Antibody side chains at a polar site on FliK

How does an antibody grip a surface made mostly of loops and rich in serine and threonine? This site on FliK, the flagellar hook-length control protein from Bacillaceae, offers a few nonpolar patches and some acidic side chains, but many of its hydroxyl and backbone groups can bond just as readily with water. All structures and binding effects described here are inferred by computation, and none has been measured.

Target sequence: MSCCPEPQIVTVTTCNTFNTDQAAGDTPPGPVLIFSQATGSPSGYVTLTNFNASGDDANVSTDSTGLNIIATANPDNSVTVYVESLQELYVFSSTTGIQVLGQVTVQAIQTSRP

Starting antibody Fv: VH: QVQLVQSGAEVKKPGASVKVSCKASGYTFTYYRMSWVRQAPGQGLEWMGVIYPNGDTAYAQKLQGRVTMTTDTSTSTAYMELRSLRSDDTAVYYCARIDGTLLDVWGQGTTVTVSS VL: DIQMTQSPSSLSASVGDRVTITCRASEDIGEHLSWYQQKPGKAPKLLIYAADKLQTGVPSRFSGSGSGTDFTLTISSLQPEDFATYYCQQYSNGITFGQGTKLEIK

This is the structural model for those sequences.
């Protein structure tokens, strides 16, 4: 056994449901924050699952204005993408005001010491 | 129907500023982002930036520090201000509504001429 | 920034011809690509989105294809009203337009 154990690779998994892009009270439609990392920016896999009941494609972006789209899924489909620097993720519909519902799974890859 | 009507043509000197307005009608203004795109004479389209009605903005890297985009929700109007004008800022400036991911409705364009 | 390169820069064609315009992205943009038509003195008009989906009201002679980095706009039988400048646009990371392809009467 070496004097310094090798770091372990672990996955921290989060799962967040979304039901968005409809106006609700004072909240307009548009990109909704569904993942935020307080410290660091690990790499990882993001899976967007767009449920069959959605009225349009769902999009995941890394910014609140929806300009940096990393994944798009049709209703009743899922897409997995690798992201080198996970910080914030937002979800929105391809058509403003059309409901999309589903989930986003984030599998952040981190290194731990044994 | 959905319509974007922009302010009139402007002639400016180098070093001045210009503020172009874009009046929206026929839809709920606060539901849609607004993008600005310019086109120099005989040239292609250049994206300038976007504003969400809640005040969030993103600007093209080339224009960062010189451009400010704002909205007035009470009048359903978007504004783009470009400062420290240079002759190469001479262009037609367009506002365009973003529907989800698409630039689906465009204003008629505003010609800004920067000359000494 | 993602750079979009169109080919050719200009093209001469006759009514009835099949025309193909290409667009290449500097990195993988999936299917997040739109095509626009612009006539002189007019604002651009959206033709194709999501690489291959036709916008409402656009004639079926227009079609799009491609994914990743290489994209194509095809006009199957050119009409007199199709002489214009065409732009591709990516919306995967920010917004970037190609330099345009001018389609002229031969």

Numbering runs sequentially along each chain. Antibody residues are marked VH or VL, and unmarked residues belong to FliK. Each candidate is made from, and compared with, the template, meaning the best design so far.

1. What happens on changing VH Tyr31 to Asp, VH Tyr32 to Thr and VH Thr101 to Arg? The first tyrosine lies against Ala23, Pro28 and Pro29, the second against Thr96, and the threonine against Phe92. Result: The calculation strongly disfavors this candidate, and the starting design remains the template. No reliable binding arrangement emerges. Lost aromatic packing or crowding near Phe92 could be responsible.

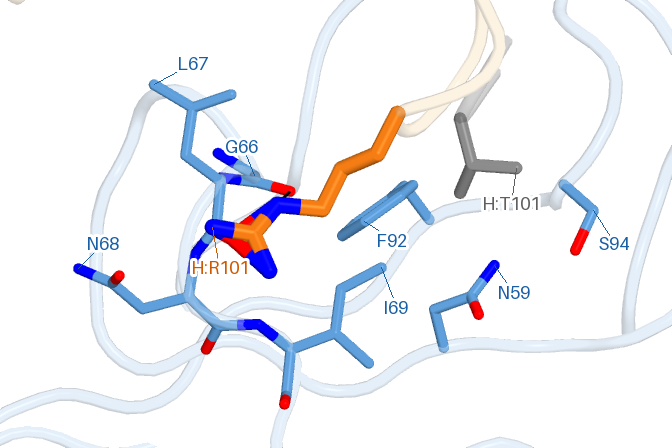
VH Thr101 to Arg near Leu67, Ile69 and Phe92, with the old side chain gray, the new one orange and target residues blue. Here and below, any dashes link polar atoms that lie close in one sampled model; the discussion ignores those that don't recur across predictions.

2. How does the design respond to VH Gly100 to Ala with VL Tyr91 to Ile? The glycine backbone hydrogen-bonds to Thr96, while the tyrosine grazes Leu67 and Ile69. Result: This is a poorer predicted binder and is set aside. Its placement on FliK is uncertain. The loop may need glycine's flexibility, or the tyrosine may support its neighbors.

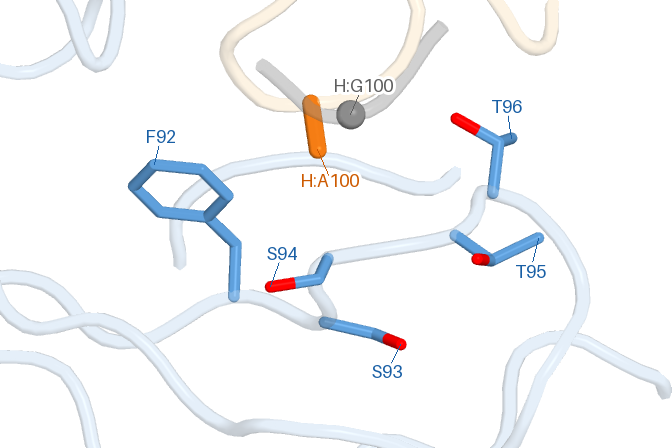
VH Gly100 to Ala beside the target stretch from Phe92 to Thr96.

3. What comes of VH Thr57 to Val with VH Asp99 to Asn? The threonine only brushes Thr65, and the aspartate hydrogen-bonds to the backbone and side chain of Thr96. Result: The modelled interaction gets stronger, and both changes enter the template. The valine makes no lasting contact, and the asparagine keeps only the backbone bond, so contacts do not explain the gain. Removing a negative charge may suit this acidic target, though neither change is tested alone.

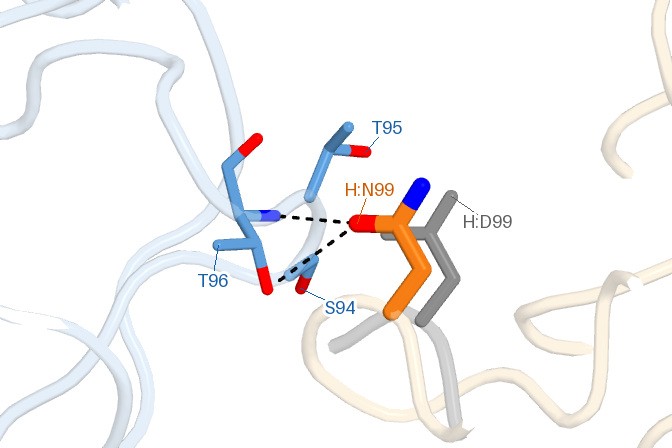
VH Asp99 to Asn with Ser94, Thr95 and Thr96.

4. What does VH Leu102 to Arg do? The leucine sits in CDR-H3, the third binding loop of VH, without a persistent target contact. Result: The calculation strongly favors the change, which is carried forward. Arginine hydrogen-bonds to Thr95 and the backbone of Ser94. Its long side chain, tipped with hydrogen-bond donors, probably engages oxygen atoms that leucine cannot use.

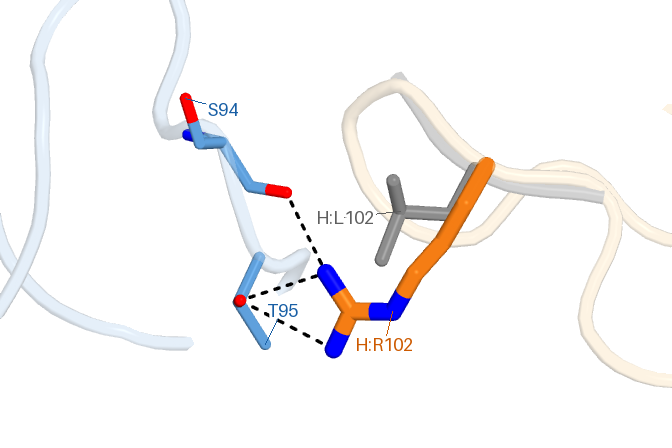
VH Leu102 to Arg with Ser94 and Thr95.

5. What follows from VH Gly100 to Leu, VL Asn93 to Lys and VL Gly94 to Glu? The VH glycine bonds through its backbone to Thr96, the asparagine skims Leu67 and Asn68, and the VL glycine pairs backbone to backbone with Leu67. Result: The candidate is a far poorer predicted binder and is dropped. The model cannot place it reliably. A second setback involving VH Gly100 suggests little tolerance for a side chain there, although the VL changes may contribute.

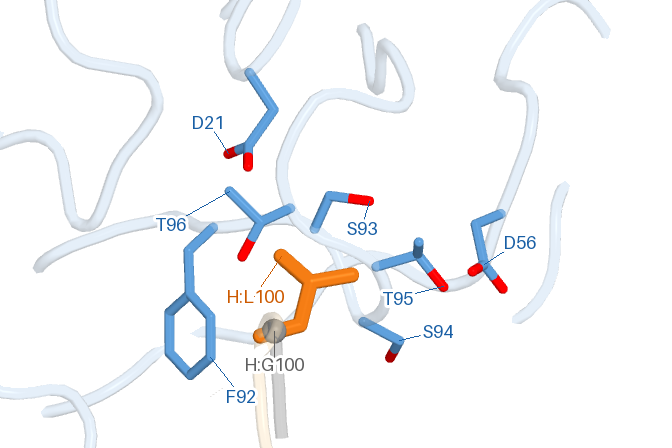
VH Gly100 to Leu, laid onto the earlier design's pose, near Phe92, Ser94 and Thr96.

6. How do VH Tyr31 to Arg and VH Val50 to Asp fare together? In the template, the tyrosine rests on Ala23, Pro28 and Pro29 and bonds to the Gly25 backbone, while the valine meets Thr65 and Leu67. Result: Predicted binding is about the same, and the template stands. Arginine retains contact with Pro29 and bonds to the Gln22 backbone, while aspartate hardly reaches Leu67. The new bond may offset the lost contacts, or both positions may be tolerant.

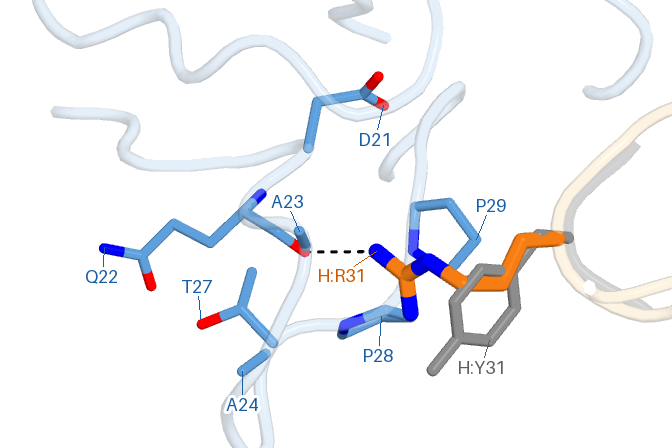
VH Tyr31 to Arg near Gln22, Ala23, Pro28 and Pro29.

7. What is the effect of VH Tyr32 to Glu alone? This CDR-H1 ring lies against Thr96. Result: The modelled interaction gets weaker, so tyrosine stays. Glutamate still touches Thr96 and adds a hydrogen bond to it. VH Asn99 also gains a bond to Thr96 and VH Thr101 meets Ser94, while VH Tyr31 loses Ala23. The extra bonds apparently fail to repay the loss of the ring or the cost of taking a charge partly out of water.

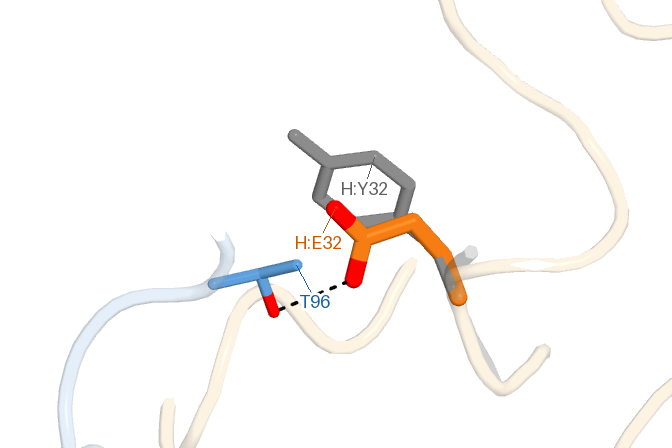
VH Tyr32 to Glu beside Thr96.

8. What if the changes are VH Thr30 to Lys, VH Ile98 to Asp and VH Arg102 to Asn? The threonine and isoleucine lightly touch Pro28 and Thr96 respectively, and the arginine bonds to Ser94 and Thr95. Result: This combination is heavily disfavored by the calculation and is discarded. Lysine gains a salt bridge to Asp26, but aspartate has no stable contact, asparagine only grazes Ser94, and several other contacts shift. Losing the arginine's bonds is a likely cost, perhaps compounded by a charge replacing the nonpolar isoleucine.

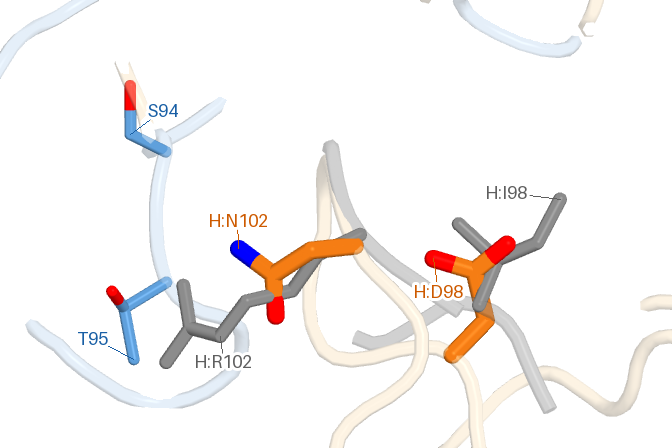
VH Arg102 to Asn and VH Ile98 to Asp, with Ser94 and Thr95.

9. Where do VH Tyr32 to Leu and VH Ile98 to Tyr lead? Both old residues meet Thr96, the isoleucine only faintly. Result: They give a much poorer predicted binder, and neither is kept. With no dependable model of the complex, the cause is uncertain. Leucine may be a poor substitute for the flat ring, or the new tyrosine may crowd the base of CDR-H3.

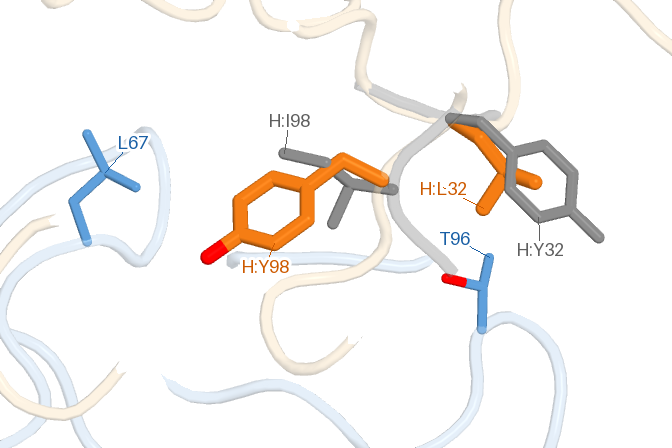
VH Tyr32 to Leu and VH Ile98 to Tyr, laid onto the earlier design's pose, with Leu67 and Thr96.

10. What about VH Val57 to Arg, VH Ile98 to Ser and VL Ser92 to Phe? The valine brushes Thr65, the isoleucine brushes Thr96, and the serine shares a backbone hydrogen bond with Ile69. Result: The modelled interaction gets far weaker, leaving the template in place. Phenylalanine keeps that bond and adds packing against Ile69, both new VH residues stay marginal, and VH Tyr52 loses its bond to the Gly30 backbone. VH Ile98 is again replaced in a large setback, which suggests, without proving, that it supports the loop's shape.

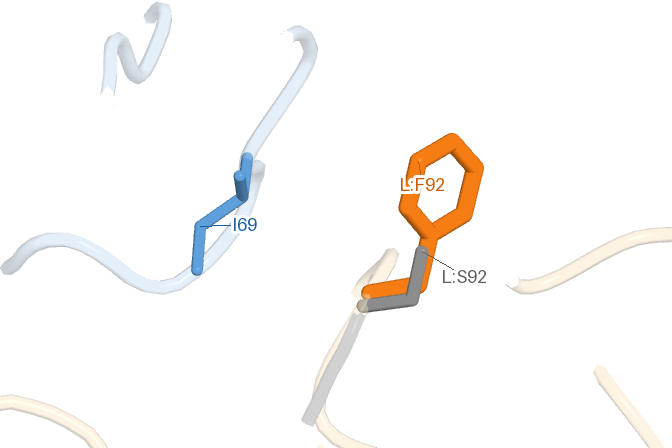
VL Ser92 to Phe beside Ile69.

11. How does a candidate with VH Val57 to Thr, VH Arg102 to His and VL Tyr91 to Asn compare? The valine skims Thr65, the arginine bonds to Ser94 and Thr95, and the tyrosine skims Leu67 and Ile69. Result: The calculation disfavors it, and it is not adopted. Threonine and asparagine keep the light contacts, but histidine merely grazes Ser94 and Thr95. VL His32 gains packing against Thr72, while VL Glu31 comes close to the like-charged Asp57. The lost bonds and this repulsion may both count.

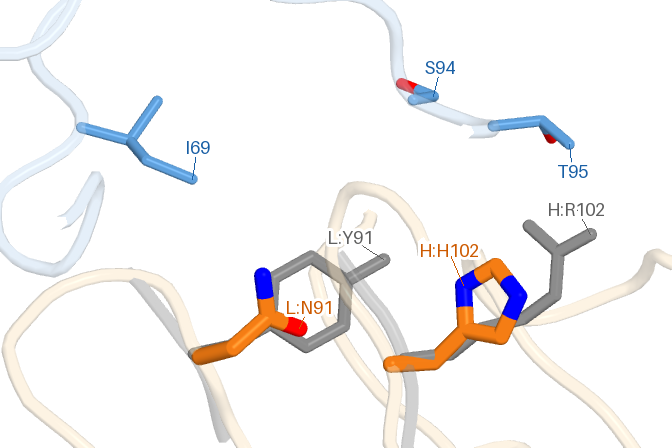
VH Arg102 to His and VL Tyr91 to Asn, with Ile69, Ser94 and Thr95.

12. What do VH Tyr32 to His and VH Thr101 to Asn bring? The tyrosine rests on Thr96, and the threonine touches Phe92 while pairing its backbone with that of Ser94. Result: Predicted binding weakens, and the template is retained. Histidine still meets Thr96, and asparagine touches Phe92 and bonds to the Gly66 backbone. However, the Ser94 backbone bond disappears, and VH Tyr31 loses Ala23 and Gly25. Either disturbance could explain the decline.

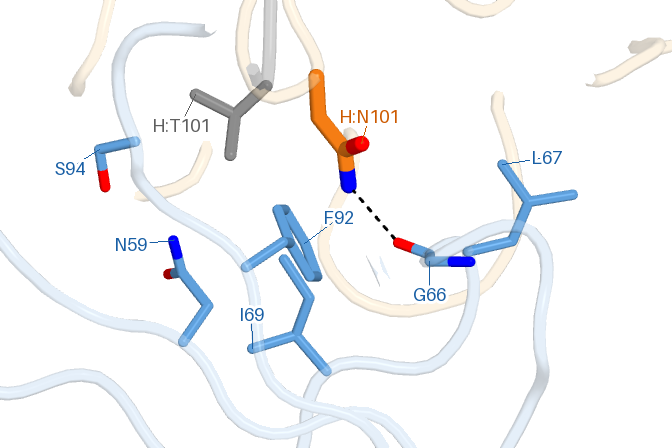
VH Thr101 to Asn near Gly66, Phe92 and Ser94.

13. What happens with VL His32 to Leu? This CDR-L1 histidine lies against Ile69 and hydrogen-bonds to Thr72. Result: The modelled interaction is essentially unchanged, and histidine stays. Leucine preserves the Ile69 packing without the bond, suggesting that nonpolar contact is enough here.

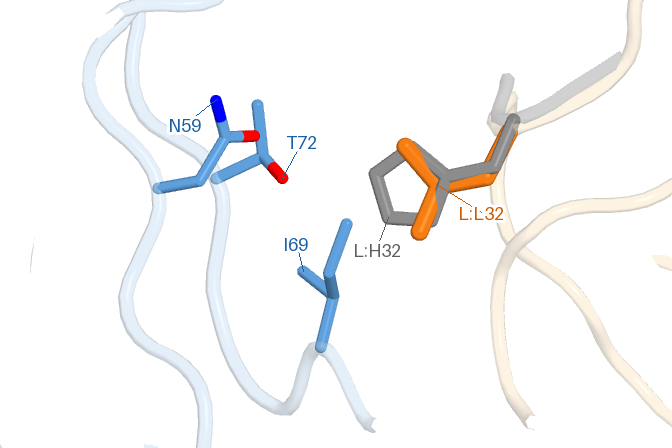
VL His32 to Leu with Asn59, Ile69 and Thr72.

14. How does VH Tyr31 to His fare? The tyrosine covers Ala23, Pro28 and Pro29 and bonds to the Gly25 backbone. Result: The calculation shows no clear preference, so the template holds. Histidine keeps all those contacts except Pro28, which VH Tyr52 picks up. A smaller polar ring seems able to do much the same job.

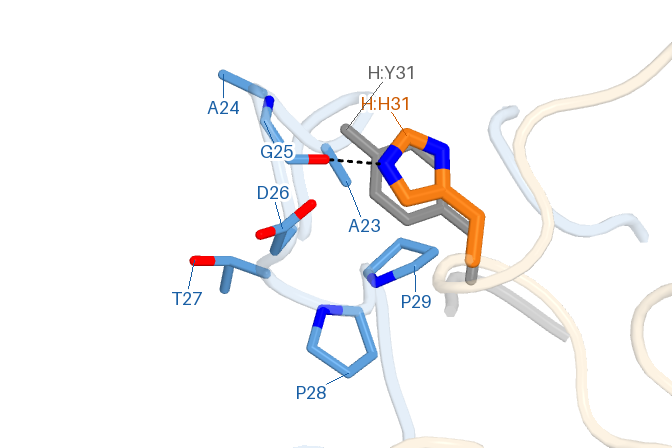
VH Tyr31 to His near Ala23, Gly25, Pro28 and Pro29.

15. What comes of VH Tyr52 to Asn, VH Pro53 to His and VH Thr101 to Val? The tyrosine lies on Gly30 and Pro31 and bonds to the Gly30 backbone, the proline has no consistent contact, and the threonine touches Phe92 and bonds backbone to backbone with Ser94. Result: This is a better predicted binder and becomes the template. Asparagine bonds to the Ser64 backbone, histidine brushes Pro29 and Pro31, and valine keeps the Ser94 bond while packing against that residue. VH Tyr31 loses Ala23 and Gly25. A better fit at Ser64 or Ser94 may outweigh the losses, but no single change can take the credit.

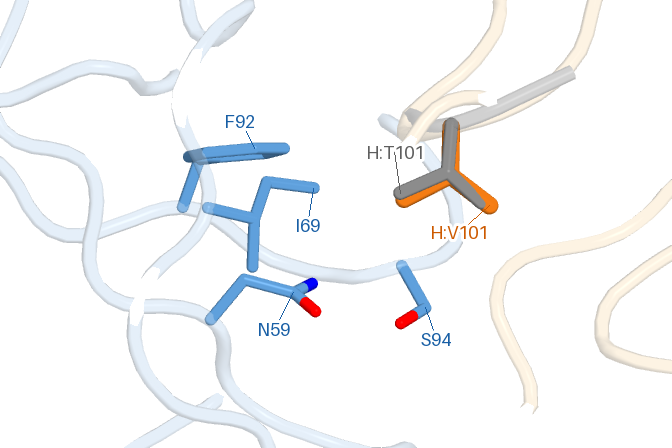
VH Thr101 to Val near Ile69, Phe92 and Ser94.

16. What does VL Gly94 to Leu do? This CDR-L3 glycine shares a backbone hydrogen bond with Leu67. Result: Predicted binding stays about level, and glycine is kept. Leucine preserves the bond and rests against Leu67, while VH Val50 loses contact with Thr65. The position appears to accept bulk, with gain and loss perhaps cancelling.

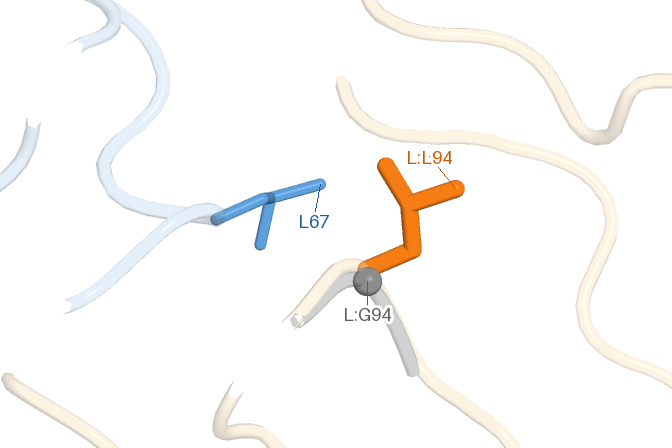
VL Gly94 to Leu beside Leu67.

The best design overall is candidate 15, a far better predicted binder than the start, with a confidently modelled interface. Its changes are all in VH: Tyr52 to Asn, Pro53 to His, Thr57 to Val, Asp99 to Asn, Thr101 to Val and Leu102 to Arg.

Final sequence: VH: QVQLVQSGAEVKKPGASVKVSCKASGYTFTYYRMSWVRQAPGQGLEWMGVINHNGDVAYAQKLQGRVTMTTDTSTSTAYMELRSLRSDDTAVYYCARINGVRLDVWGQGTTVTVSS VL: DIQMTQSPSSLSASVGDRVTITCRASEDIGEHLSWYQQKPGKAPKLLIYAADKLQTGVPSRFSGSGSGTDFTLTISSLQPEDFATYYCQQYSNGITFGQGTKLEIK

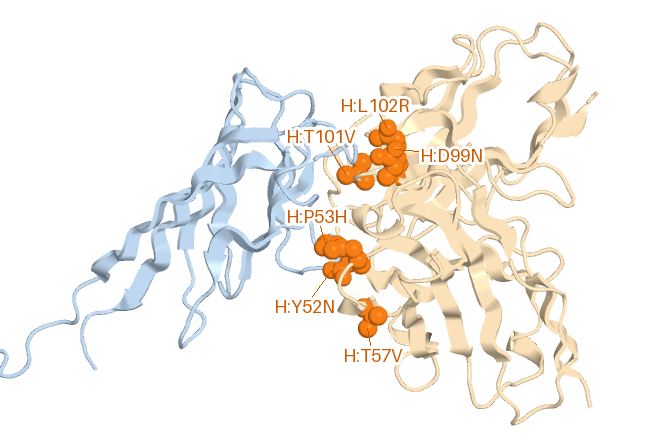
The whole final complex, with FliK pale blue, the antibody pale orange and side chains that differ from the start as orange spheres.

What does this target want from a binder? The predictions favor a CDR-H3 that hydrogen-bonds along Ser94, Thr95 and Thr96. The clearest gain comes from the long, positively charged donor VH Arg102, which works alongside neutral VH Asn99 and the backbones of VH Gly100 and compact VH Val101. They also favor VH Tyr32 against Thr96.

Elsewhere in the model, VH Arg33, VH Asn52 and VH Asp56 supply polar partners for Ser64 and Thr65. Nonpolar VH Trp47, VH Val50 and VL Ile95 surround Leu67, while VL His32 and VL Tyr91 cover Ile69. The backbones of VL Ser92 and VL Gly94 pair with that same target loop, and VL Lys53 forms salt bridges with the target's Asp56 and Asp57.

The calculations tolerate histidine at VH 31 and leucine at VL 32 or VL 94. They argue against glutamate at VH 32 and, on the evidence of combined changes only, against other replacements there, shortening VH Arg102, or replacing VH Ile98 or VH Gly100. Added contacts alone do not ensure a better predicted binder, especially when these positions are disturbed.